# Mutating a minibinder against a DUF4376 protein

The surface this binder covers consists of an exposed strand, the loop that follows it, and neighbouring phenylalanines on a helix. It offers backbone hydrogen bonds alongside hydrophobic patches, and belongs to a DUF4376 domain-containing protein from the Rhizobium/Agrobacterium group.

Target sequence: MNVYYVQRRDGKIVSVSPLPQEGFDDIAVPIDDPELVTFFNPPGPDPATLKQQLRASIDIAAETERLKYITGGSGQAMPYQQKSDEAKRYLAAIEASEALELSSFPLLAAEVGITAPTIGEVANVIYAAFTQWQVIGGAIEAVRLGTKAAIEIAVTVAEAETAAAAASWPNA

Starting minibinder, 76 residues: NNNPSKRRIRITATPHKDGSITVEMDVSSRAAIILMEAVTEMYYHADDKAEVRLPSKEAYEEFVRIARGLGFEVIR

Binder Tyr44 and Ala46 pair their backbones with target Val16 and Val14, while the binder's first helix lays Ser29, Ile33 and Met36 against target Phe40.

All complexes here are computer models, so every binding outcome is a prediction rather than a measurement. Each mutant is built on, and compared with, the best design so far, called the incumbent.

## I33V, T40D, Y44L and H45R

Predicted affinity for this mutant is sharply down. In the incumbent, Ile33 and Tyr44 touch target Phe40, Thr40 rests on target Pro18 and Leu19, and His45 hydrogen-bonds to target Ser15. Smaller hydrophobes and new charges may spoil this fit, but the mutant has no reliable pose to examine.

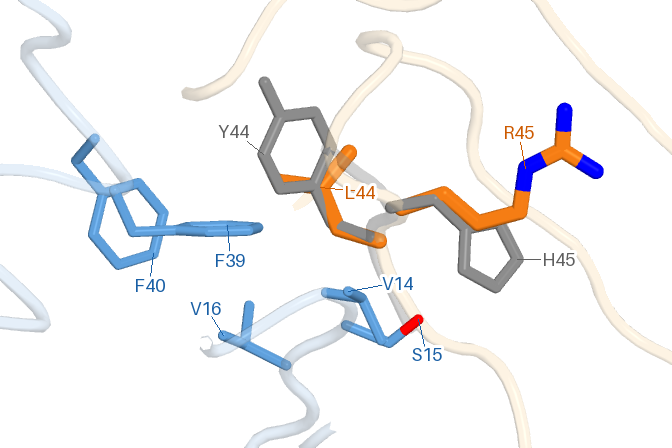
Y44L and H45R near target Ser15, Val16, Phe39 and Phe40, with old side chains gray, new ones orange and target residues blue. Only one of the repeated predictions is pictured each time, with dashes for its possible hydrogen bonds; the text follows the consensus of the predictions, so the two can differ.

## E41R, Y44F, H45N and A46E

Under these mutations, the interface is expected to become much weaker. Binder Tyr44 loses its hydroxyl, and a charge replaces Ala46, which sits against target Val14 and Phe39. Glutamate plausibly suits that nonpolar spot poorly, though no dependable complex emerges to show it.

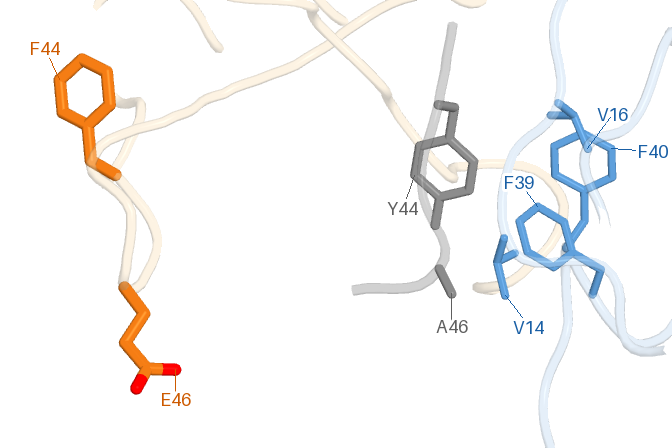
Y44F and A46E, overlaid on the incumbent's pose, near target Val14, Val16, Phe39 and Phe40.

## Y44F and A46L

The predicted call on this pair is greatly reduced binding. Both positions pair with the target strand and touch target Phe39 in the incumbent. Both remain hydrophobic, yet the mutant cannot be placed reliably. The missing hydroxyl, the added bulk or both could be responsible.

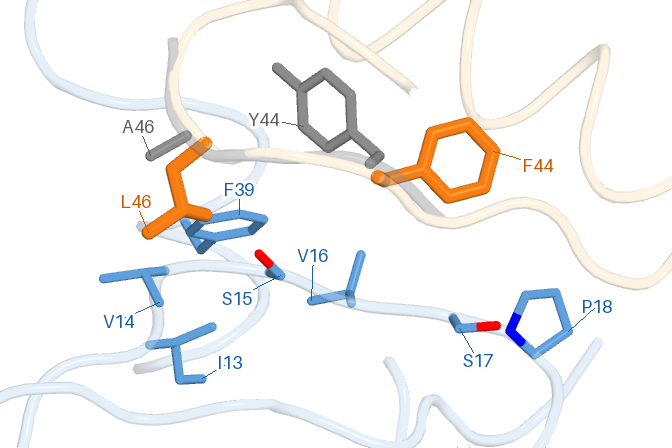
Y44F and A46L, overlaid on the incumbent's pose, beside target Ile13 through Pro18 and Phe39.

## M36E and Y43L

Benchmarked against the incumbent, this mutant ranks far lower for predicted binding. Binder Met36 normally nestles among target Tyr4, Val16, Pro18 and Phe40, while Tyr43 lies against target Ser17, Gln21 and Phe24. The new pose is uncertain, but burying a carboxylate in methionine's nonpolar surroundings is probably costly.

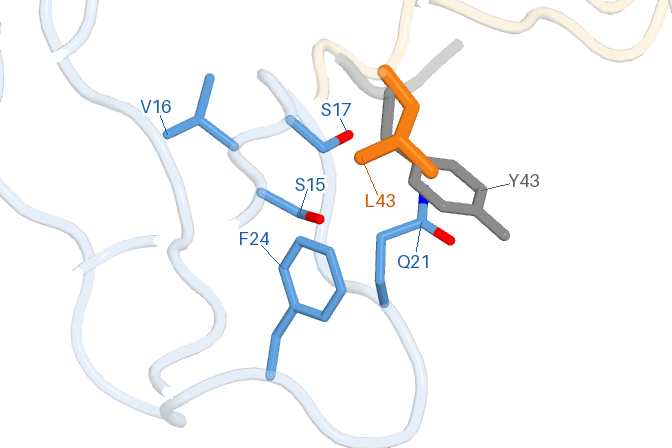
Y43L near target Ser17, Gln21 and Phe24.

## D26Y and T40P

Predicted affinity is sharply up, and this mutant becomes the incumbent. Binder Pro40 keeps threonine's contacts with target Pro18 and Leu19 and adds a backbone hydrogen bond to target Ser17. Proline restricts the backbone and may hold this loop in a suitable shape. Binder strand position 26 has no steady contact before or after, so Pro40 is the likelier cause, although neither mutation is tested alone.

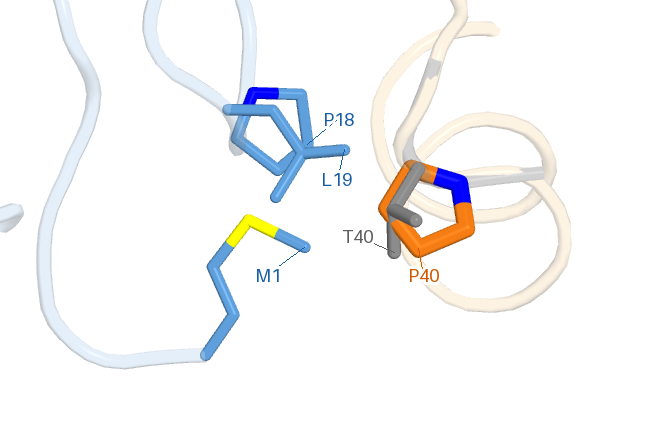
T40P near target Met1, Pro18 and Leu19.

## S29G, E37M, M42R and Y44S

With these mutations, the modelled interface becomes much weaker. In the incumbent, Ser29 hydrogen-bonds to the backbone of target Phe40, Glu37 touches target Met1, and the Met42 backbone bonds to target Ser17. No trustworthy pose results, perhaps because removing the Ser29 hydroxyl and Tyr44 ring uncovers target Phe40.

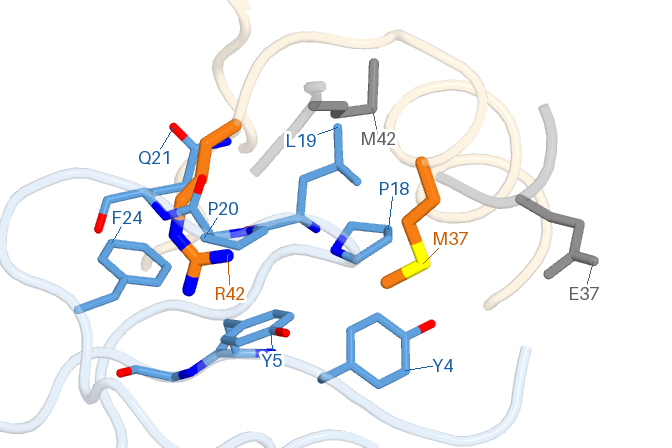
E37M and M42R, overlaid on the incumbent's pose, near target Tyr4, Pro18, Leu19 and Gln21.

## I33E, M36W, Y44F and A46L

The prediction here is a large loss of binding. The original binder residues cover the hydrophobic surface around target Val14, Val16, Phe39 and Phe40. A charge at 33 or a bulky ring at 36 could disrupt that cover, but the mutant's placement is too uncertain to tell.

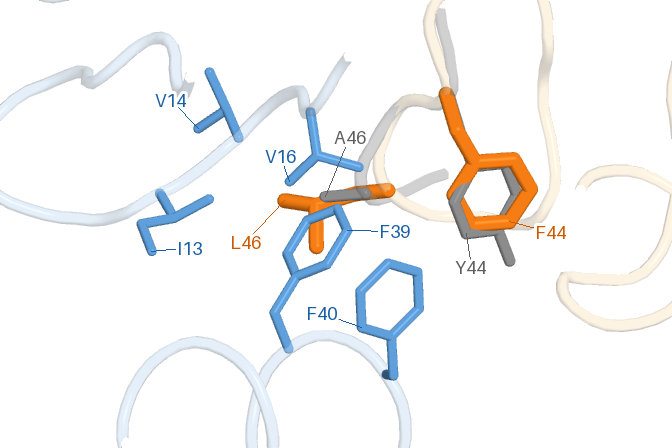
Y44F and A46L near target Val14, Val16, Phe39 and Phe40.

## Y43L

Against the incumbent, Y43L ranks higher for predicted binding and is carried forward. Leucine touches target Gln21 and Phe24 just as tyrosine does, so the contacts alone do not explain the gain; a smaller aliphatic group may fit better. This also points to M36E as the problem in the earlier pairing, although the background differs.

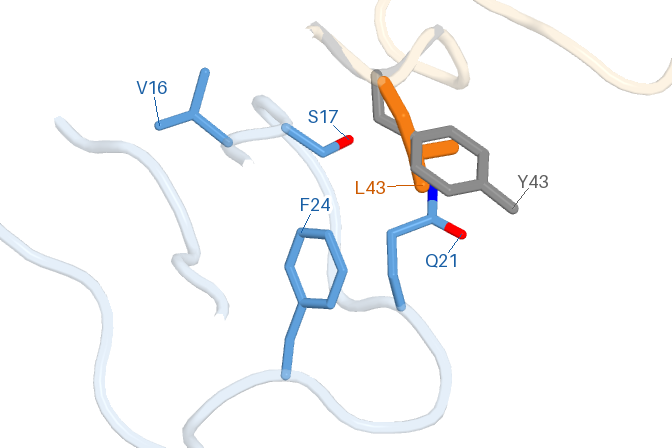
Y43L beside target Val16, Ser17, Gln21 and Phe24.

## K6E

Predicted affinity for K6E is essentially flat, and the incumbent stays. This binder loop position makes no lasting target contact with either side chain, which probably explains why reversing its charge matters so little.

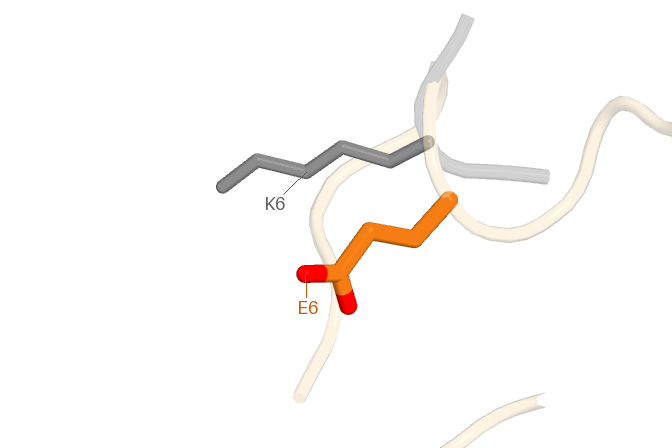
K6E, with no target residue close enough to draw.

## K6E, E37D, L43I and D48G

Under this set, the interface is expected to become stronger, and all four mutations enter the incumbent. Binder Ile43 retains target Gln21 and Phe24, and Glu6 remains out of contact. Binder Asp37 trades target Met1 for a glancing contact with Asn2, Gly48 just brushes target Pro47, and His45 loses its packing against target Ser15. These shifts offer no clear explanation, though isoleucine's preference for strands or glycine's flexibility might help.

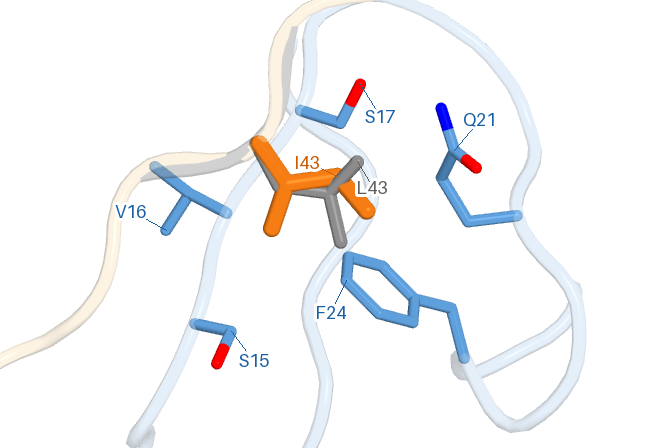
L43I, with the old binder overlaid on the new pose, near target Ser17, Gln21 and Phe24.

## I34T, E41G, A46S and R76Q

The predicted call is little change in binding, so the incumbent stands. Binder Gly41 gives up target Leu19 and Ser46 gives up target Thr156, but their backbone hydrogen bonds to target Gln21 and Val14 survive. Those bonds may matter more than the lost packing. Binder positions 34 and 76 make no steady contact.

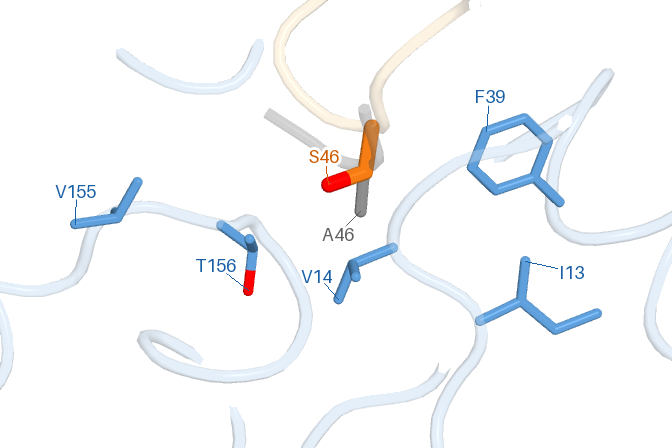
A46S near target Val14, Phe39 and Thr156.

## E41L

E41L ranks about level with the incumbent for predicted binding and is not kept. Like glutamate, leucine leans on target Leu19 and bonds through its backbone to target Gln21. Side-chain identity seems unimportant at this loop position.

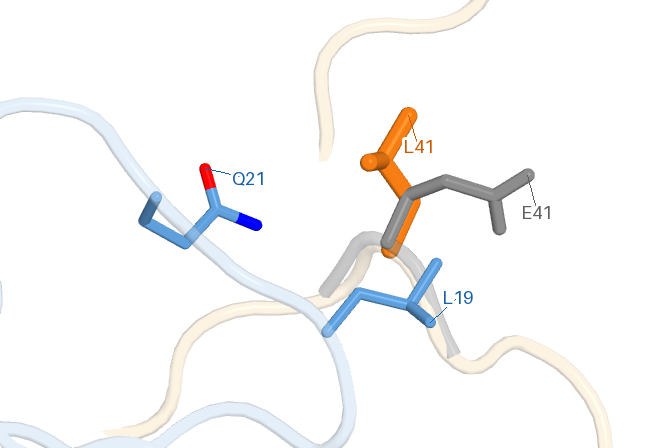
E41L beside target Leu19 and Gln21.

## I33F, M42L, I43E and Y44A

Computed affinity for this mutant is far down. Binder Ala44 preserves strand pairing but loses the ring's packing against target Val16, Phe39 and Phe40, and binder Ser29 loses its hydrogen bond. Binder Glu43 brings charge beside target Phe24, while Leu42 keeps its backbone bond. New contacts, including binder Phe33 with target Tyr4 and Ile31, apparently cannot compensate.

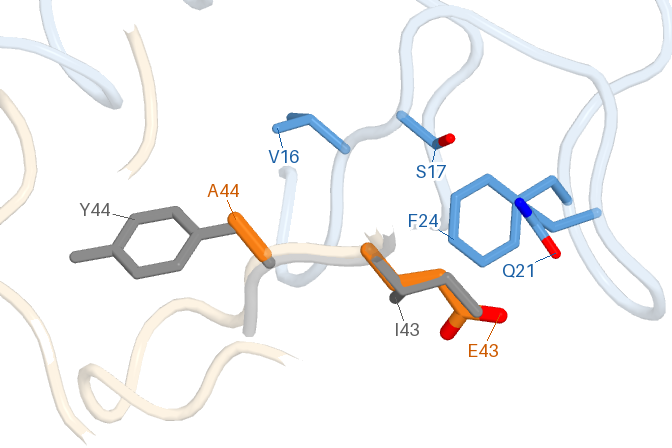
Y44A and I43E, with the old binder overlaid on the new pose, near target Val16, Gln21 and Phe24.

## E6D, D37E, I43K and A46L

With these changes, the modelled interface becomes weaker. Binder Lys43 and Leu46 keep their predecessors' partners, Glu37 gains a hydrogen bond to the backbone of target Met1, and Asp6 stays uninvolved. The contacts do not account for the loss; charge beside target Phe24 or leucine's shape at 46 may contribute.

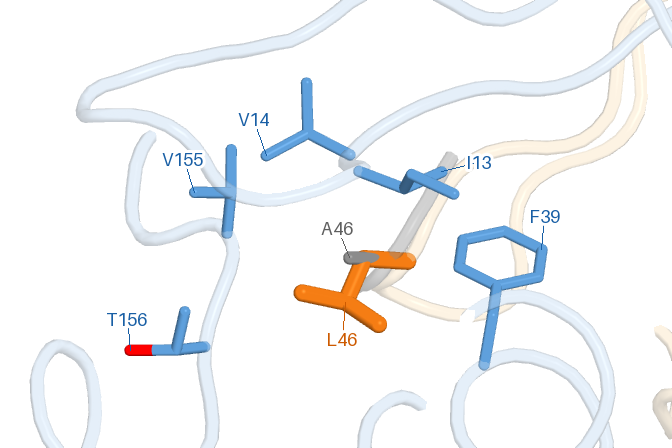
A46L near target Val14, Phe39 and Thr156.

## R10P, H16N, A46I and G69S

The prediction is essentially unchanged binding, and the incumbent remains. Of the mutated residues, only Ile46 steadily meets the target, retaining alanine's contacts and adding target Val155. Size alone therefore seems unlikely to explain the losses in mutants carrying Leu46.

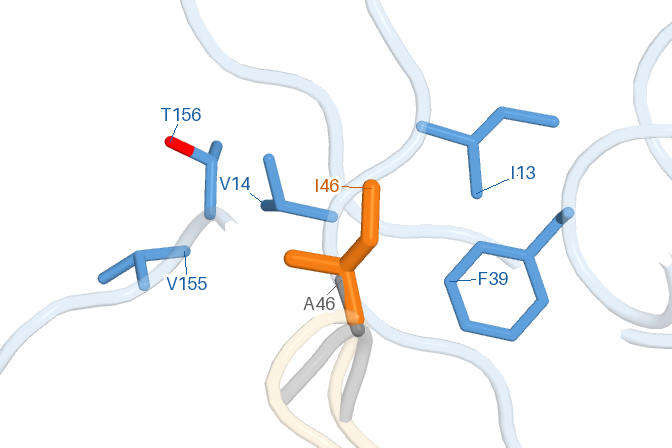
A46I near target Val14, Phe39, Val155 and Thr156.

## I33R, I43M, Y44R and D47N

Compared with the incumbent, this mutant ranks lower for predicted binding. Binder Arg44 keeps the strand pairing but none of tyrosine's packing. Neutral Asn47 loses aspartate's salt bridge to target Lys51 and backbone bond to target Val155, bonding instead to the backbone of target Glu152. Binder Arg33 and Met43 retain their partners, so positions 44 and 47 are the likelier causes.

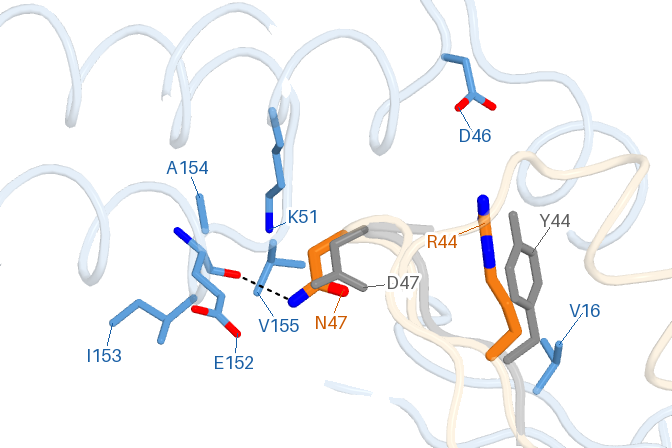
D47N and Y44R near target Val16, Lys51, Glu152 and Val155.

## I33Q, D37N, I43F and Y44K

Predicted affinity is steeply down. Binder Lys44 still reaches target Phe39 and Phe40 but no longer packs against Val16, and binder Gln33 puts a polar group by target Phe40. Binder Phe43 adds target Ser17, while Asn37 only grazes target Met1. Polar side chains probably cover the target's phenylalanines poorly, even when they touch them.

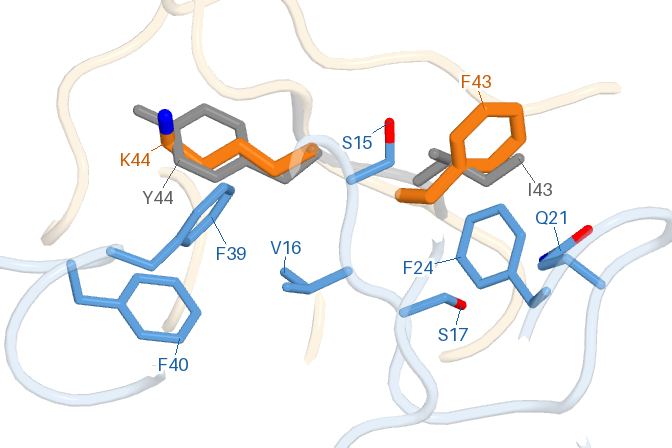
Y44K and I43F near target Val16, Phe24, Phe39 and Phe40.

## The resulting design

The best design overall is the K6E, E37D, L43I and D48G mutant, which also inherits D26Y and T40P. It ranks far above the start for predicted binding, with a confidently modelled interface.

Final sequence: NNNPSERRIRITATPHKDGSITVEMYVSSRAAIILMDAVPEMIYHADGKAEVRLPSKEAYEEFVRIARGLGFEVIR

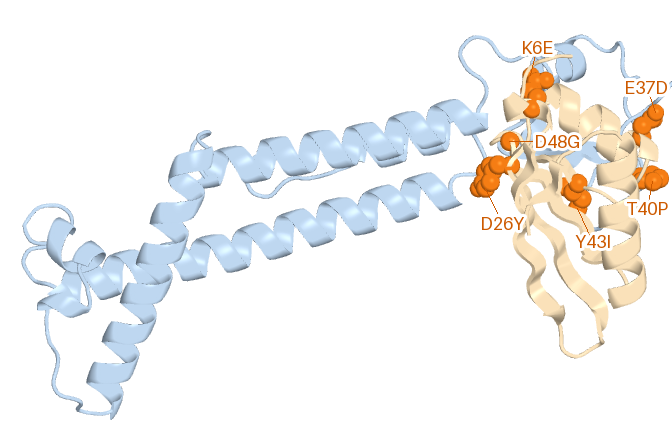
The whole final complex, with the target pale blue, the binder pale orange and side chains that differ from the start as orange spheres.

## What this target wants from a binder

The predictions favor backbone pairing with target Val14 and Val16, backed by hydrophobic cover of target Phe39 and Phe40. Binder Tyr44, Met36 and Ile33 supply that cover, with Ser29 hydrogen-bonding alongside. Every mutant replacing one of them fares worse, though always with other mutations present.

Along the target's loop, the models favor binder Pro40 against target Pro18 and Leu19, and leucine or isoleucine at 43 against target Phe24. Pro40 arrives together with Tyr26, which in the final model touches target Ala48 and hydrogen-bonds to target Glu152, so both are worth keeping. Binder Asp47 supplies a negative charge for target Lys51.

Binder position 41 tolerates leucine or glycine, and 46 appears to accept alanine, serine or isoleucine. The predictions argue against replacing Tyr44, against charges at 33, 36 or 43 and, more tentatively, against leucine or glutamate at 46.